The target is lipoprotein LpqN from Corynebacterium.

Target sequence: MNVIAYDKSISEAPLANATAQLEQCSAMTVEVAGITQNVTTEQRPFEADASDGYAMVQTTESGDGAPLQVYTTVAEKNGVIVTIGVSTADEASIQAVNDTLDMILERV

Starting antibody Fv, numbered sequentially along each chain: VH: QVQLVQSGAEVKKPGSSVKVSCKSSGGSRPVKRMSWVRQAPGQGLDWMGGIRFKDGKAAYAQKFQGRVTISADIFSNTAYMELNSLTSEDTAVYFCARVIGSEKYPIIDVWGQGTTVTVSS VL: QSALTQPPAVSGTPGQRVTISCSGSDSFMSKNGINWYQQFPGTAPKLLIYSNSNRMSVVPDRFSGSKSGTSASLAISGLQSEDEAEYYCAAWDNSLKAHVFGGGTQLTVL

In silico complex, binder last:
């Protein structure tokens, strides 16, 4: 679980284009080290007490293994941006991320 | 899954008040925000107001301002809606509903079963 | 009058694709995401689609949402008799700080 929190004056990019990025980049193909990767992005419900925010699952598929999934949530409250991610999409891990976000947002 | 269970049906006289309760249970996380929506017979959905459990901060639709009071008890996970000075035009089904999303993009997602309030002489 | 306008009724036959429209002003539709609700008689509404096109996980994929210009649409493909219900579009109005519902559309399956 990766947690980053910072004053939004440093960067608003994680929130500024979120809706457009989620809609425009919901399915894409990228090439990494000569291997074609299919990346899909699915928005997930955002339930935290924040001024702005979103949650998503990104799924990366290649021809040689199980898909890789990353759950990411981003929130803004009281001028602080909090980003939390985990390299899985199982419901227990998503719940732990959302609980951690709630705990951080209580303190900002 | 989150469930919202409301108090039972009520029959009221004009000029009286009604207070409807909505208890949340289930789910892995407490409900943080609740809305109240009513529906008159054969009519559409009419947002009345909402509340944030954490600080009890309530907001009201202009049409109901001054007649409605929304409150919450964080310890019992229960929200309340009280509507005063009832008339026959207040005869409706009253729903509570959970609000998710950010303050910028709130979304009503889970609804209680509804409470029928009948105002008649 | 509501900021969101829906036709009062639409109909279709089983297996057809039907659409239910929801329209508003340019300024309202460009600023606000559209949610869609299904309501059967005597029951509470159920959220189908949020933020224009995001389907709830329990909702069949034959339901889809979109928004273009001043109009949002709920599409139902492979129409079934159990789809006969009232459908509402809704949005959060940031200027009023209020949730707004369309007038509702009764879908009849013939």
């Amino acid at each position: 679980m990766n947690v980053i929190a910072y004053d939004k004056s440093i960067s608003e990019a994680p929130l500024a284009n979120a809706t457009a990025q989620l809609e425009q980049c919901s399915a894409m193909t990228v090439e990494v080290a000569g291997i074609t990767q299919n990346v899909t992005t699915e928005q997930r419900p955002f339930e935290a007490d924040a001024s702005d925010g979103y949650a998503m699952v990104q799924t990366t598929e290649s021809g040689d293994g199980a898909p890789l999934q990353v759950y990411t949530t981003v929130a803004e409250k009281n001028g602080v941006i909090v980003t939390i991610g985990v390299s899985t999409a199982d419901e227990a891990s998503i719940q732990a991320v959302n609980d951690t976000l709630d705990m951080i947002l209580e303190r900002v | 899954q989150v469930q919202l269970v409301q108090s039972g049906a009520e029959v009221k006289k004009p000029g009286s008040s009604v207070k409807v309760s909505c208890k949340s249970s289930g789910g892995s996380r407490p409900v943080k925000r609740m809305s109240w929506v009513r529906q008159a017979p054969g009519q559409g959905l009419d947002w009345m107001g909402g509340i944030r459990f954490k600080d009890g901060k309530a907001a009201y639709a202009q049409k109901f301002q001054g007649r409605v009071t929304i409150s919450a008890d964080i310890f019992s996970n229960t929200a309340y809606m009280e509507l005063n000075s009832l008339t026959s035009e207040d005869t409706a089904v009253y729903f509570c509903a959970r609000v998710i999303g950010s303050e910028k993009y709130p979304i009503i997602d889970v609804w209680g079963q509804g409470t029928t309030v009948t105002v008649s002489s | 009058q509501s900021a969101l306008t829906q036709p009062p009724a639409v109909s279709g036959t089983p297996g057809q694709r039907v659409t239910i429209s929801c329209s508003g002003s340019d300024s309202f539709m460009s600023k606000n995401g559209i949610n869609w609700y299904q309501q059967f008689p005597g029951t509470a509404p159920k959220l189908l689609i949020y933020s224009n096109s995001n389907r709830m996980s329990v909702v069949p994929d034959r339901f889809s949402g979109s928004k273009s210009g001043t109009s949002a649409s709920l599409a139902i493909s492979g129409l079934q008799s159990e789809d006969e219900a009232e459908y509402y579009c809704a949005a959060w109005d940031n200027s009023l700080k209020a949730h707004v519902f369309g007038g509702g559309t009764q879908l009849t399956v013939l």

All structures and binding outcomes here are computed predictions, not laboratory measurements.

## Round 1

What happens with valine in place of heavy-chain Arg33 and tyrosine in place of heavy-chain Lys54?

Result: The pair is predicted to be very harmful, leaving no reliable binding pose. Lys54 in CDR-H2 ordinarily forms a salt bridge with target Glu106, despite lying near target Lys77, while Arg33 in CDR-H1 only grazes target Ala48. Losing positive charge may suit this acidic surface poorly.

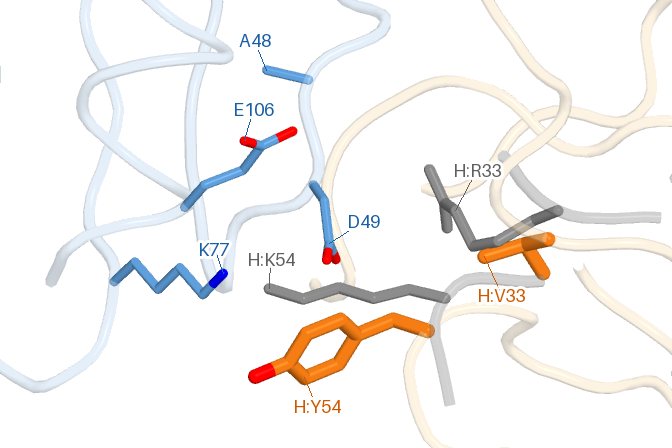
Heavy-chain Val33 and Tyr54 with target Ala48, Asp49, Lys77 and Glu106, with old side chains gray, new ones orange and target residues blue. Throughout, dashed lines are the polar contacts of just the one model drawn; some don't hold up in repeat predictions, and the text doesn't count them.

## Round 2

How does the design fare with alanine in place of heavy-chain Gly101 and aspartate in place of light-chain Tyr50?

Result: This is computed to be strongly unfavorable, and no convincing complex forms. In the running best, CDR-H3 Gly101 hydrogen-bonds backbone to backbone with target Phe46, and framework Tyr50 rests against target Pro45. A methyl group may crowd that pairing, and aspartate lacks the ring's packing surface.

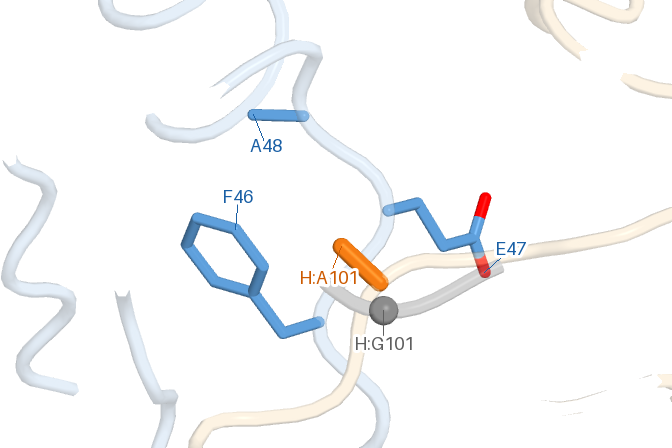
Heavy-chain Ala101, overlaid on the earlier pose, with target Phe46, Glu47 and Ala48.

## Round 3

What follows from arginine in place of heavy-chain Ser28 and phenylalanine in place of light-chain His99?

Result: The replacements are predicted to be neutral and are not kept. Arg28 in CDR-H1 retains serine's hydrogen bond to target Gln95, packs against it and adds a salt bridge to target Asp99. However, heavy-chain Lys32 loses its hydrogen bond to the backbone of target Glu47. Neither light-chain residue makes lasting contact.

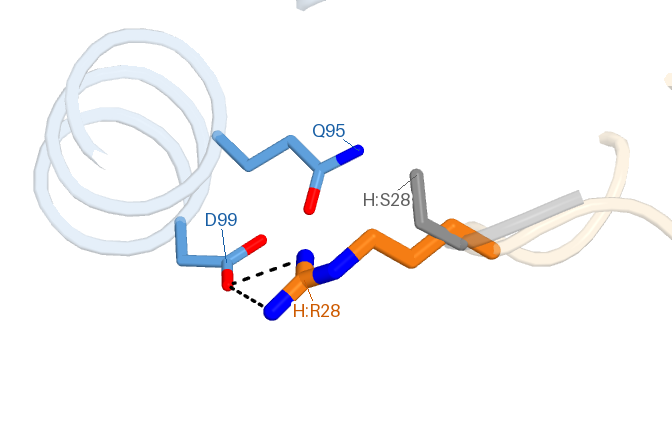
Heavy-chain Arg28 with target Gln95 and Asp99.

## Round 4

What if arginine in place of heavy-chain Ser28 comes with leucine in place of heavy-chain Arg29?

Result: The combination is predicted to be severely damaging, with no dependable pose. Arg29 normally forms salt bridges with target Glu47 and Asp102 and lies against target Asn98. Leucine cannot pair with acids, a plausible cause.

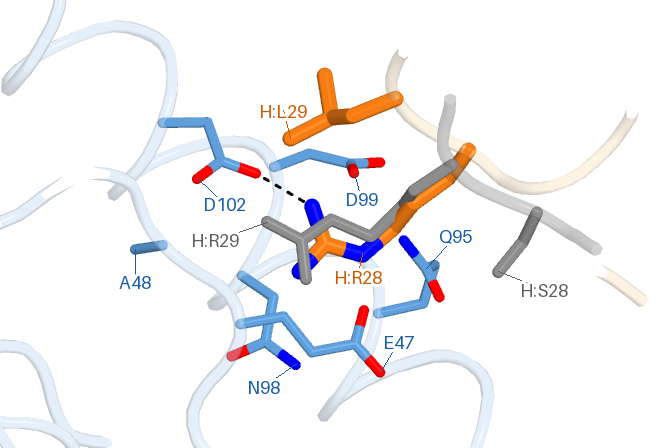
Heavy-chain Arg28 and Leu29 with target Glu47, Gln95, Asn98, Asp99 and Asp102.

## Round 5

What is the effect of tyrosine in place of heavy-chain Arg52 and glutamine in place of heavy-chain Lys104?

Result: It is predicted to be highly deleterious, and the antibody's placement becomes uncertain. The original Arg52 only brushes target Asp49, whereas Lys104 in CDR-H3 pairs with the backbone of target Ser51 and forms a salt bridge with target Asp52. Uncharged glutamine would forfeit that bridge.

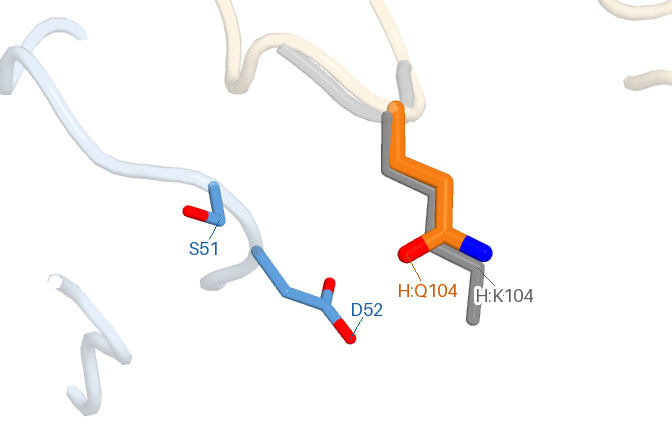
Heavy-chain Gln104 with target Ser51 and Asp52.

## Round 6

How do phenylalanine in place of heavy-chain Ser28 and lysine in place of heavy-chain Arg29 perform?

Result: They are computed to be unfavorable. Phe28 cannot keep the hydrogen bond to target Gln95. Lys29 bridges target Asp99 and Asp102 but gives up target Glu47 and Asn98, suggesting that arginine's reach matters alongside its charge.

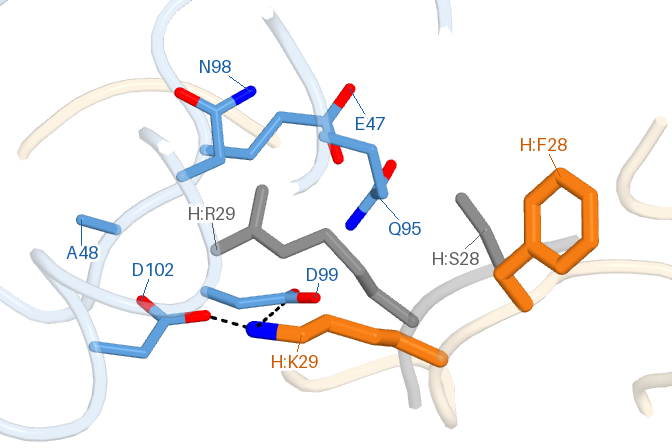
Heavy-chain Phe28 and Lys29 with target Glu47, Gln95, Asn98, Asp99 and Asp102.

## Round 7

What comes of leucine in place of heavy-chain Ser102 and histidine in place of light-chain Asn54?

Result: Together they are predicted to be very damaging, and no credible pose emerges. Small Ser102 fits against target Phe46 and Asp52, where leucine may be too bulky. Histidine may also disturb the hydrogen bond from CDR-L2 Asn54 to target Gln43.

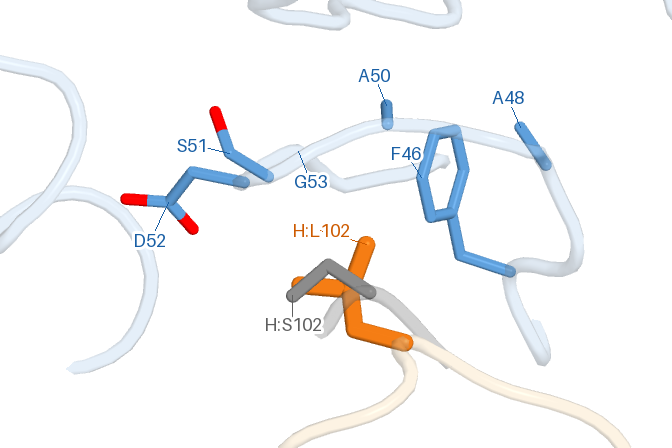
Heavy-chain Leu102 with target Phe46, Ser51 and Asp52.

## Round 8

What about valine in place of both heavy-chain Lys54 and heavy-chain Ile100?

Result: This is predicted to be harmful. Val100 still packs against target Glu47, but Val54 loses the salt bridge to target Glu106. Target Glu47 also loses its hydrogen bond from heavy-chain Lys32 and now lies near the like-charged heavy-chain Asp109.

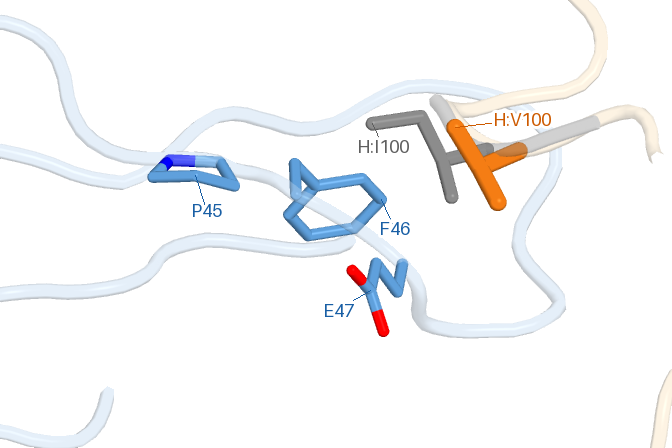
Heavy-chain Val100 with target Pro45, Phe46 and Glu47.

## Round 9

How does the design respond to serine in place of heavy-chain Arg33 and aspartate in place of light-chain Asn54?

Result: The change is computed to be highly unfavorable, without a trustworthy pose. Arg33 scarcely reaches target Ala48, while Asn54 hydrogen-bonds to target Gln43. Both replacements make the antibody more negative, which may repel this acidic target.

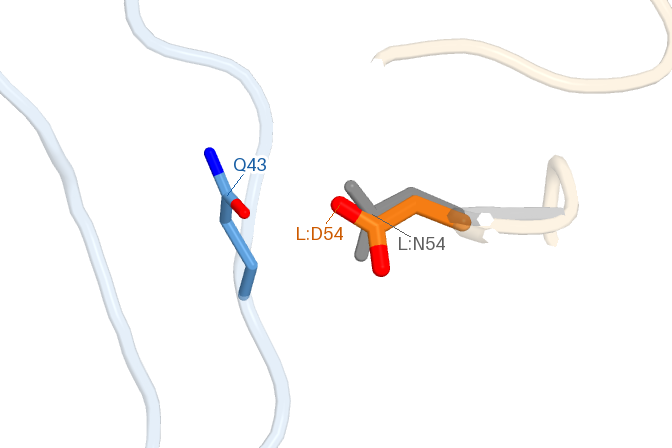
Light-chain Asp54, overlaid on the earlier pose, with target Gln43.

## Round 10

What happens with leucine in place of heavy-chain Tyr105 and arginine in place of light-chain Tyr50?

Result: These are predicted to be strongly deleterious, leaving the complex undefined. Tyr105 only skims target Asp52, but Tyr50 lies against target Pro45. Aromatic rings suit proline, and arginine may be a poor substitute.

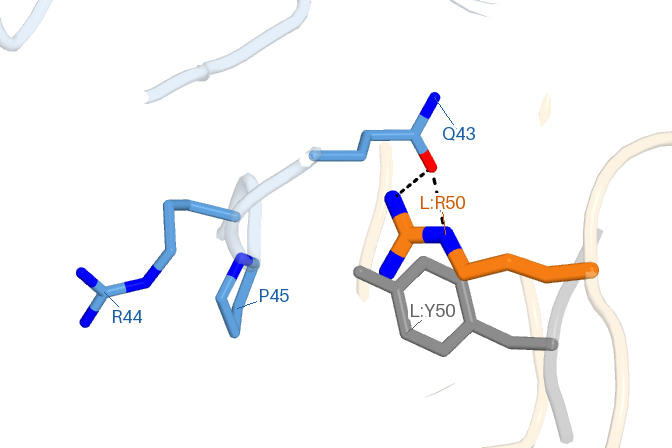
Light-chain Arg50 with target Gln43, Arg44 and Pro45.

## Round 11

What do threonine in place of heavy-chain Ser28 and leucine in place of light-chain Asn54 do?

Result: They are predicted to be damaging. Thr28 preserves the hydrogen bond to target Gln95. Leu54 still packs against target Gln43 but cannot hydrogen-bond to it, which may explain the decline.

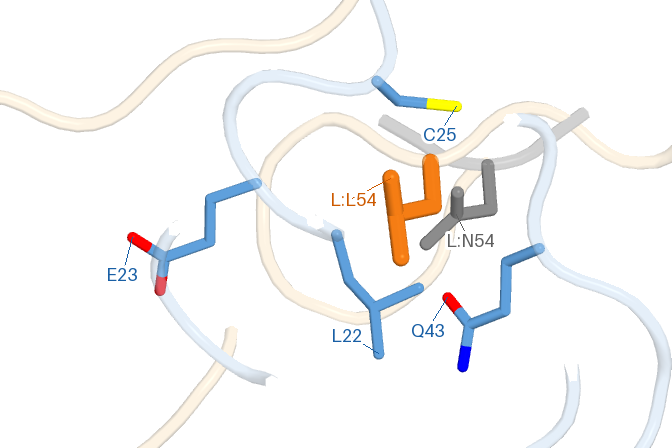
Light-chain Leu54 with target Leu22, Glu23, Cys25 and Gln43.

## Round 12

How do aspartate in place of heavy-chain Arg98 and histidine in place of light-chain Tyr50 fare?

Result: The pair is computed to be very unfavorable and yields no reliable complex. Arg98 in CDR-H3 forms a salt bridge with target Glu47, so aspartate probably turns attraction into repulsion. Histidine also offers target Pro45 a smaller ring.

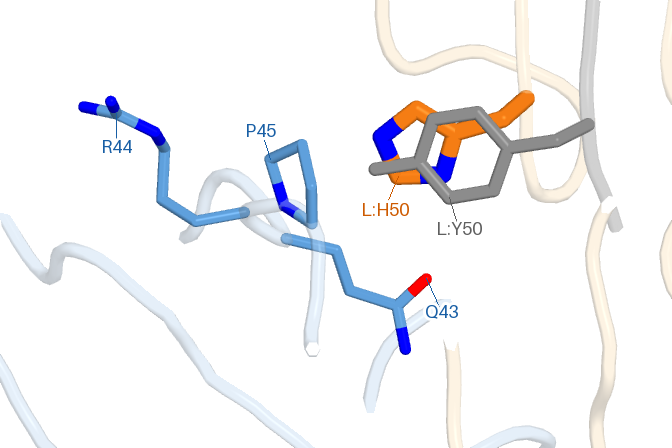
Light-chain His50 with target Gln43, Arg44 and Pro45.

## Round 13

What follows from aspartate in place of heavy-chain Arg52 and glycine in place of heavy-chain Ser102?

Result: This is predicted to be severely harmful, with no clear pose. Aspartate would put an acid where Arg52 brushes target Asp49, and glycine would remove serine's side-chain packing against target Phe46 and Asp52.

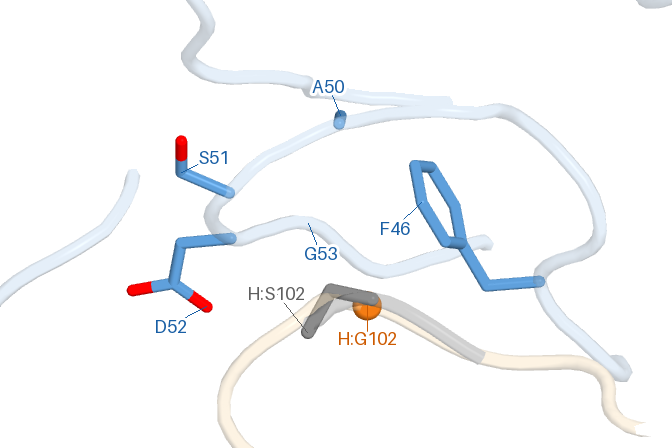
Heavy-chain Gly102, overlaid on the earlier pose, with target Phe46, Ser51 and Asp52.

## Round 14

What if arginine in place of heavy-chain Ser28 accompanies glutamate in place of heavy-chain Lys57?

Result: The pair is predicted to be tolerated, without gain, so the starting design remains the running best. Arg28 trades the hydrogen bond to target Gln95 for packing there and a salt bridge to target Asp99. Position 57 in CDR-H2 makes no consistent contact either way.

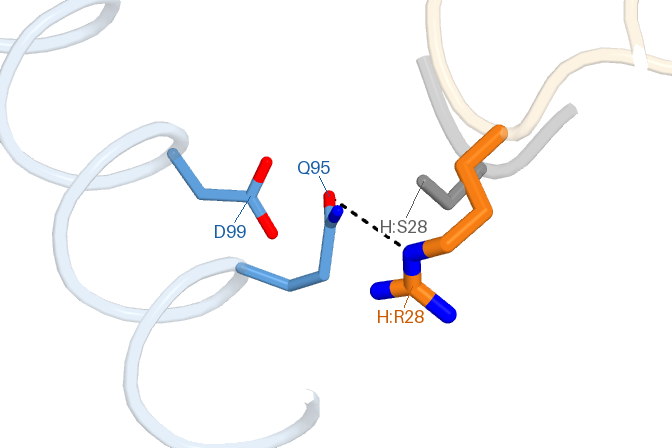
Heavy-chain Arg28 with target Gln95 and Asp99.

## Round 15

What comes of arginine in place of heavy-chain Ser28 and isoleucine in place of light-chain Ser53?

Result: The combination is predicted to be beneficial and becomes the running best. Arg28 keeps the hydrogen bond to target Gln95, adding packing there and a bridge to target Asp99. In CDR-L2, Ile53 packs against Glu23 on a target helix, where serine makes no lasting contact. Earlier neutral results with Arg28 suggest that Ile53 contributes, though neither is tested alone.

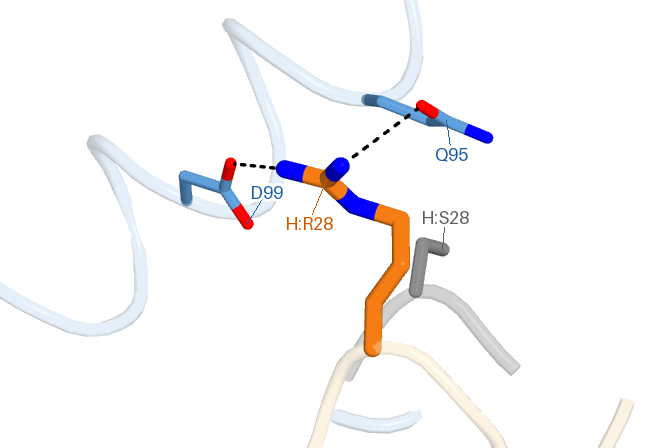
Heavy-chain Arg28 with target Gln95 and Asp99.

## Round 16

What is the effect of glutamine in place of heavy-chain Arg29 and leucine in place of heavy-chain Ser102?

Result: It is computed to be strongly unfavorable, and no convincing pose remains. Glutamine cannot keep Arg29's salt bridge to target Asp102, and leucine may again crowd serine's place against target Phe46 and Asp52.

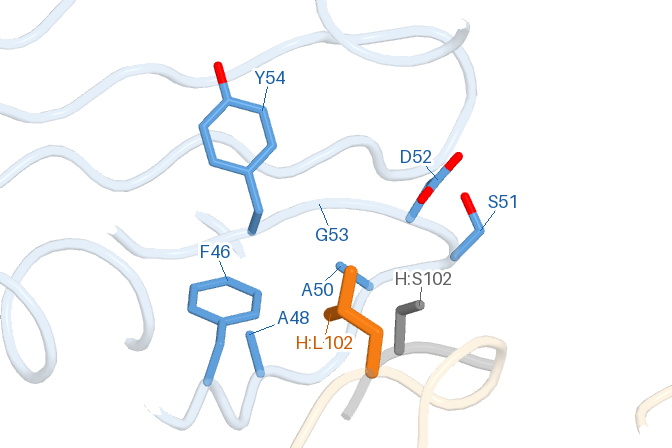
Heavy-chain Leu102 with target Phe46, Ser51 and Asp52.

## Round 17

How do asparagine in place of heavy-chain Tyr105 and threonine in place of heavy-chain Ile107 perform?

Result: They are predicted to be harmless but no better, and are not kept. Before and after, CDR-H3 position 105 only grazes target Asp52 and position 107 makes no persistent contact. Target Gln43 loses packing from light-chain Tyr50 and its hydrogen bond from light-chain Asn54, at no apparent cost.

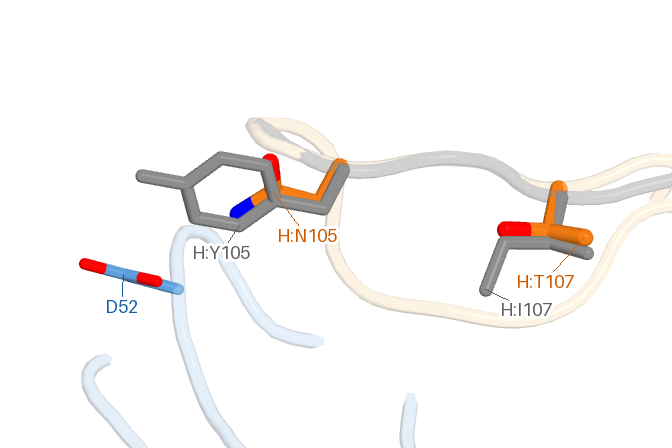
Heavy-chain Asn105 and Thr107 with target Asp52.

## Round 18

What happens with leucine in place of heavy-chain Lys32 and tyrosine in place of heavy-chain Arg52?

Result: The pair is predicted to be advantageous and is carried forward. Leu32 exchanges a salt bridge with target Asp102 for packing against target Asp49. Tyr52 packs against and hydrogen-bonds to that same loop residue, where Arg52 has no stable contact. Heavy-chain Glu103 also no longer sits close to this acid. A better fit around it may explain the gain, though the two replacements cannot be separated.

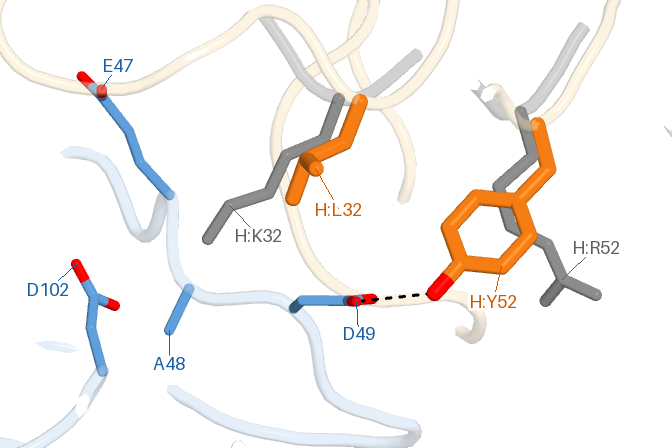
Heavy-chain Leu32 and Tyr52 with target Glu47, Ala48, Asp49 and Asp102.

## The overall best design

Round 18 gives the overall best: VH: QVQLVQSGAEVKKPGSSVKVSCKSSGGRRPVLRMSWVRQAPGQGLDWMGGIYFKDGKAAYAQKFQGRVTISADIFSNTAYMELNSLTSEDTAVYFCARVIGSEKYPIIDVWGQGTTVTVSS VL: QSALTQPPAVSGTPGQRVTISCSGSDSFMSKNGINWYQQFPGTAPKLLIYSNINRMSVVPDRFSGSKSGTSASLAISGLQSEDEAEYYCAAWDNSLKAHVFGGGTQLTVL

It carries heavy-chain Arg28, Leu32 and Tyr52 and light-chain Ile53. Together they are computed to be strongly favorable relative to the start, though the predicted interface is only moderately certain.

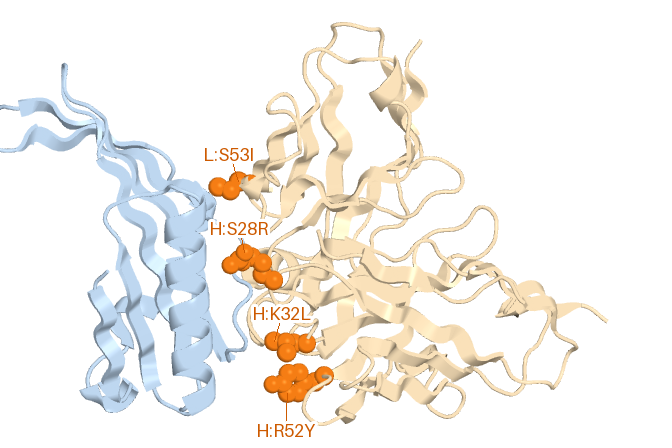
The final complex, with the target pale blue, the binder pale orange and the changed side chains as orange spheres.

## What this target wants

The predictions favor a CDR-H3 that follows the target's loop and strand from Phe46 to Asp52, with backbone hydrogen bonds from heavy-chain Gly101, Glu103 and Lys104 and a small serine at heavy-chain position 102. They also favor well-placed positive charges: heavy-chain Arg29 at target Glu47 and Asp102, heavy-chain Arg98 at target Glu47, and heavy-chain Lys104 at target Asp52.

Around this core, the preferred design sets heavy-chain Leu32 and Tyr52 against target Asp49, and heavy-chain Arg28 against target Gln95 and Asp99. The light chain supplies aromatic Tyr50, hydrophobic Ile53 and polar Asn54 for target Pro45, Glu23 and Gln43, respectively.

The predictions argue against removing the core salt bridges, adding acids at the interface, enlarging heavy-chain Gly101 or Ser102, and replacing heavy-chain Arg33 or Lys54 or light-chain Tyr50 or Asn54. Because every round pairs two replacements, each single-position preference remains an inference.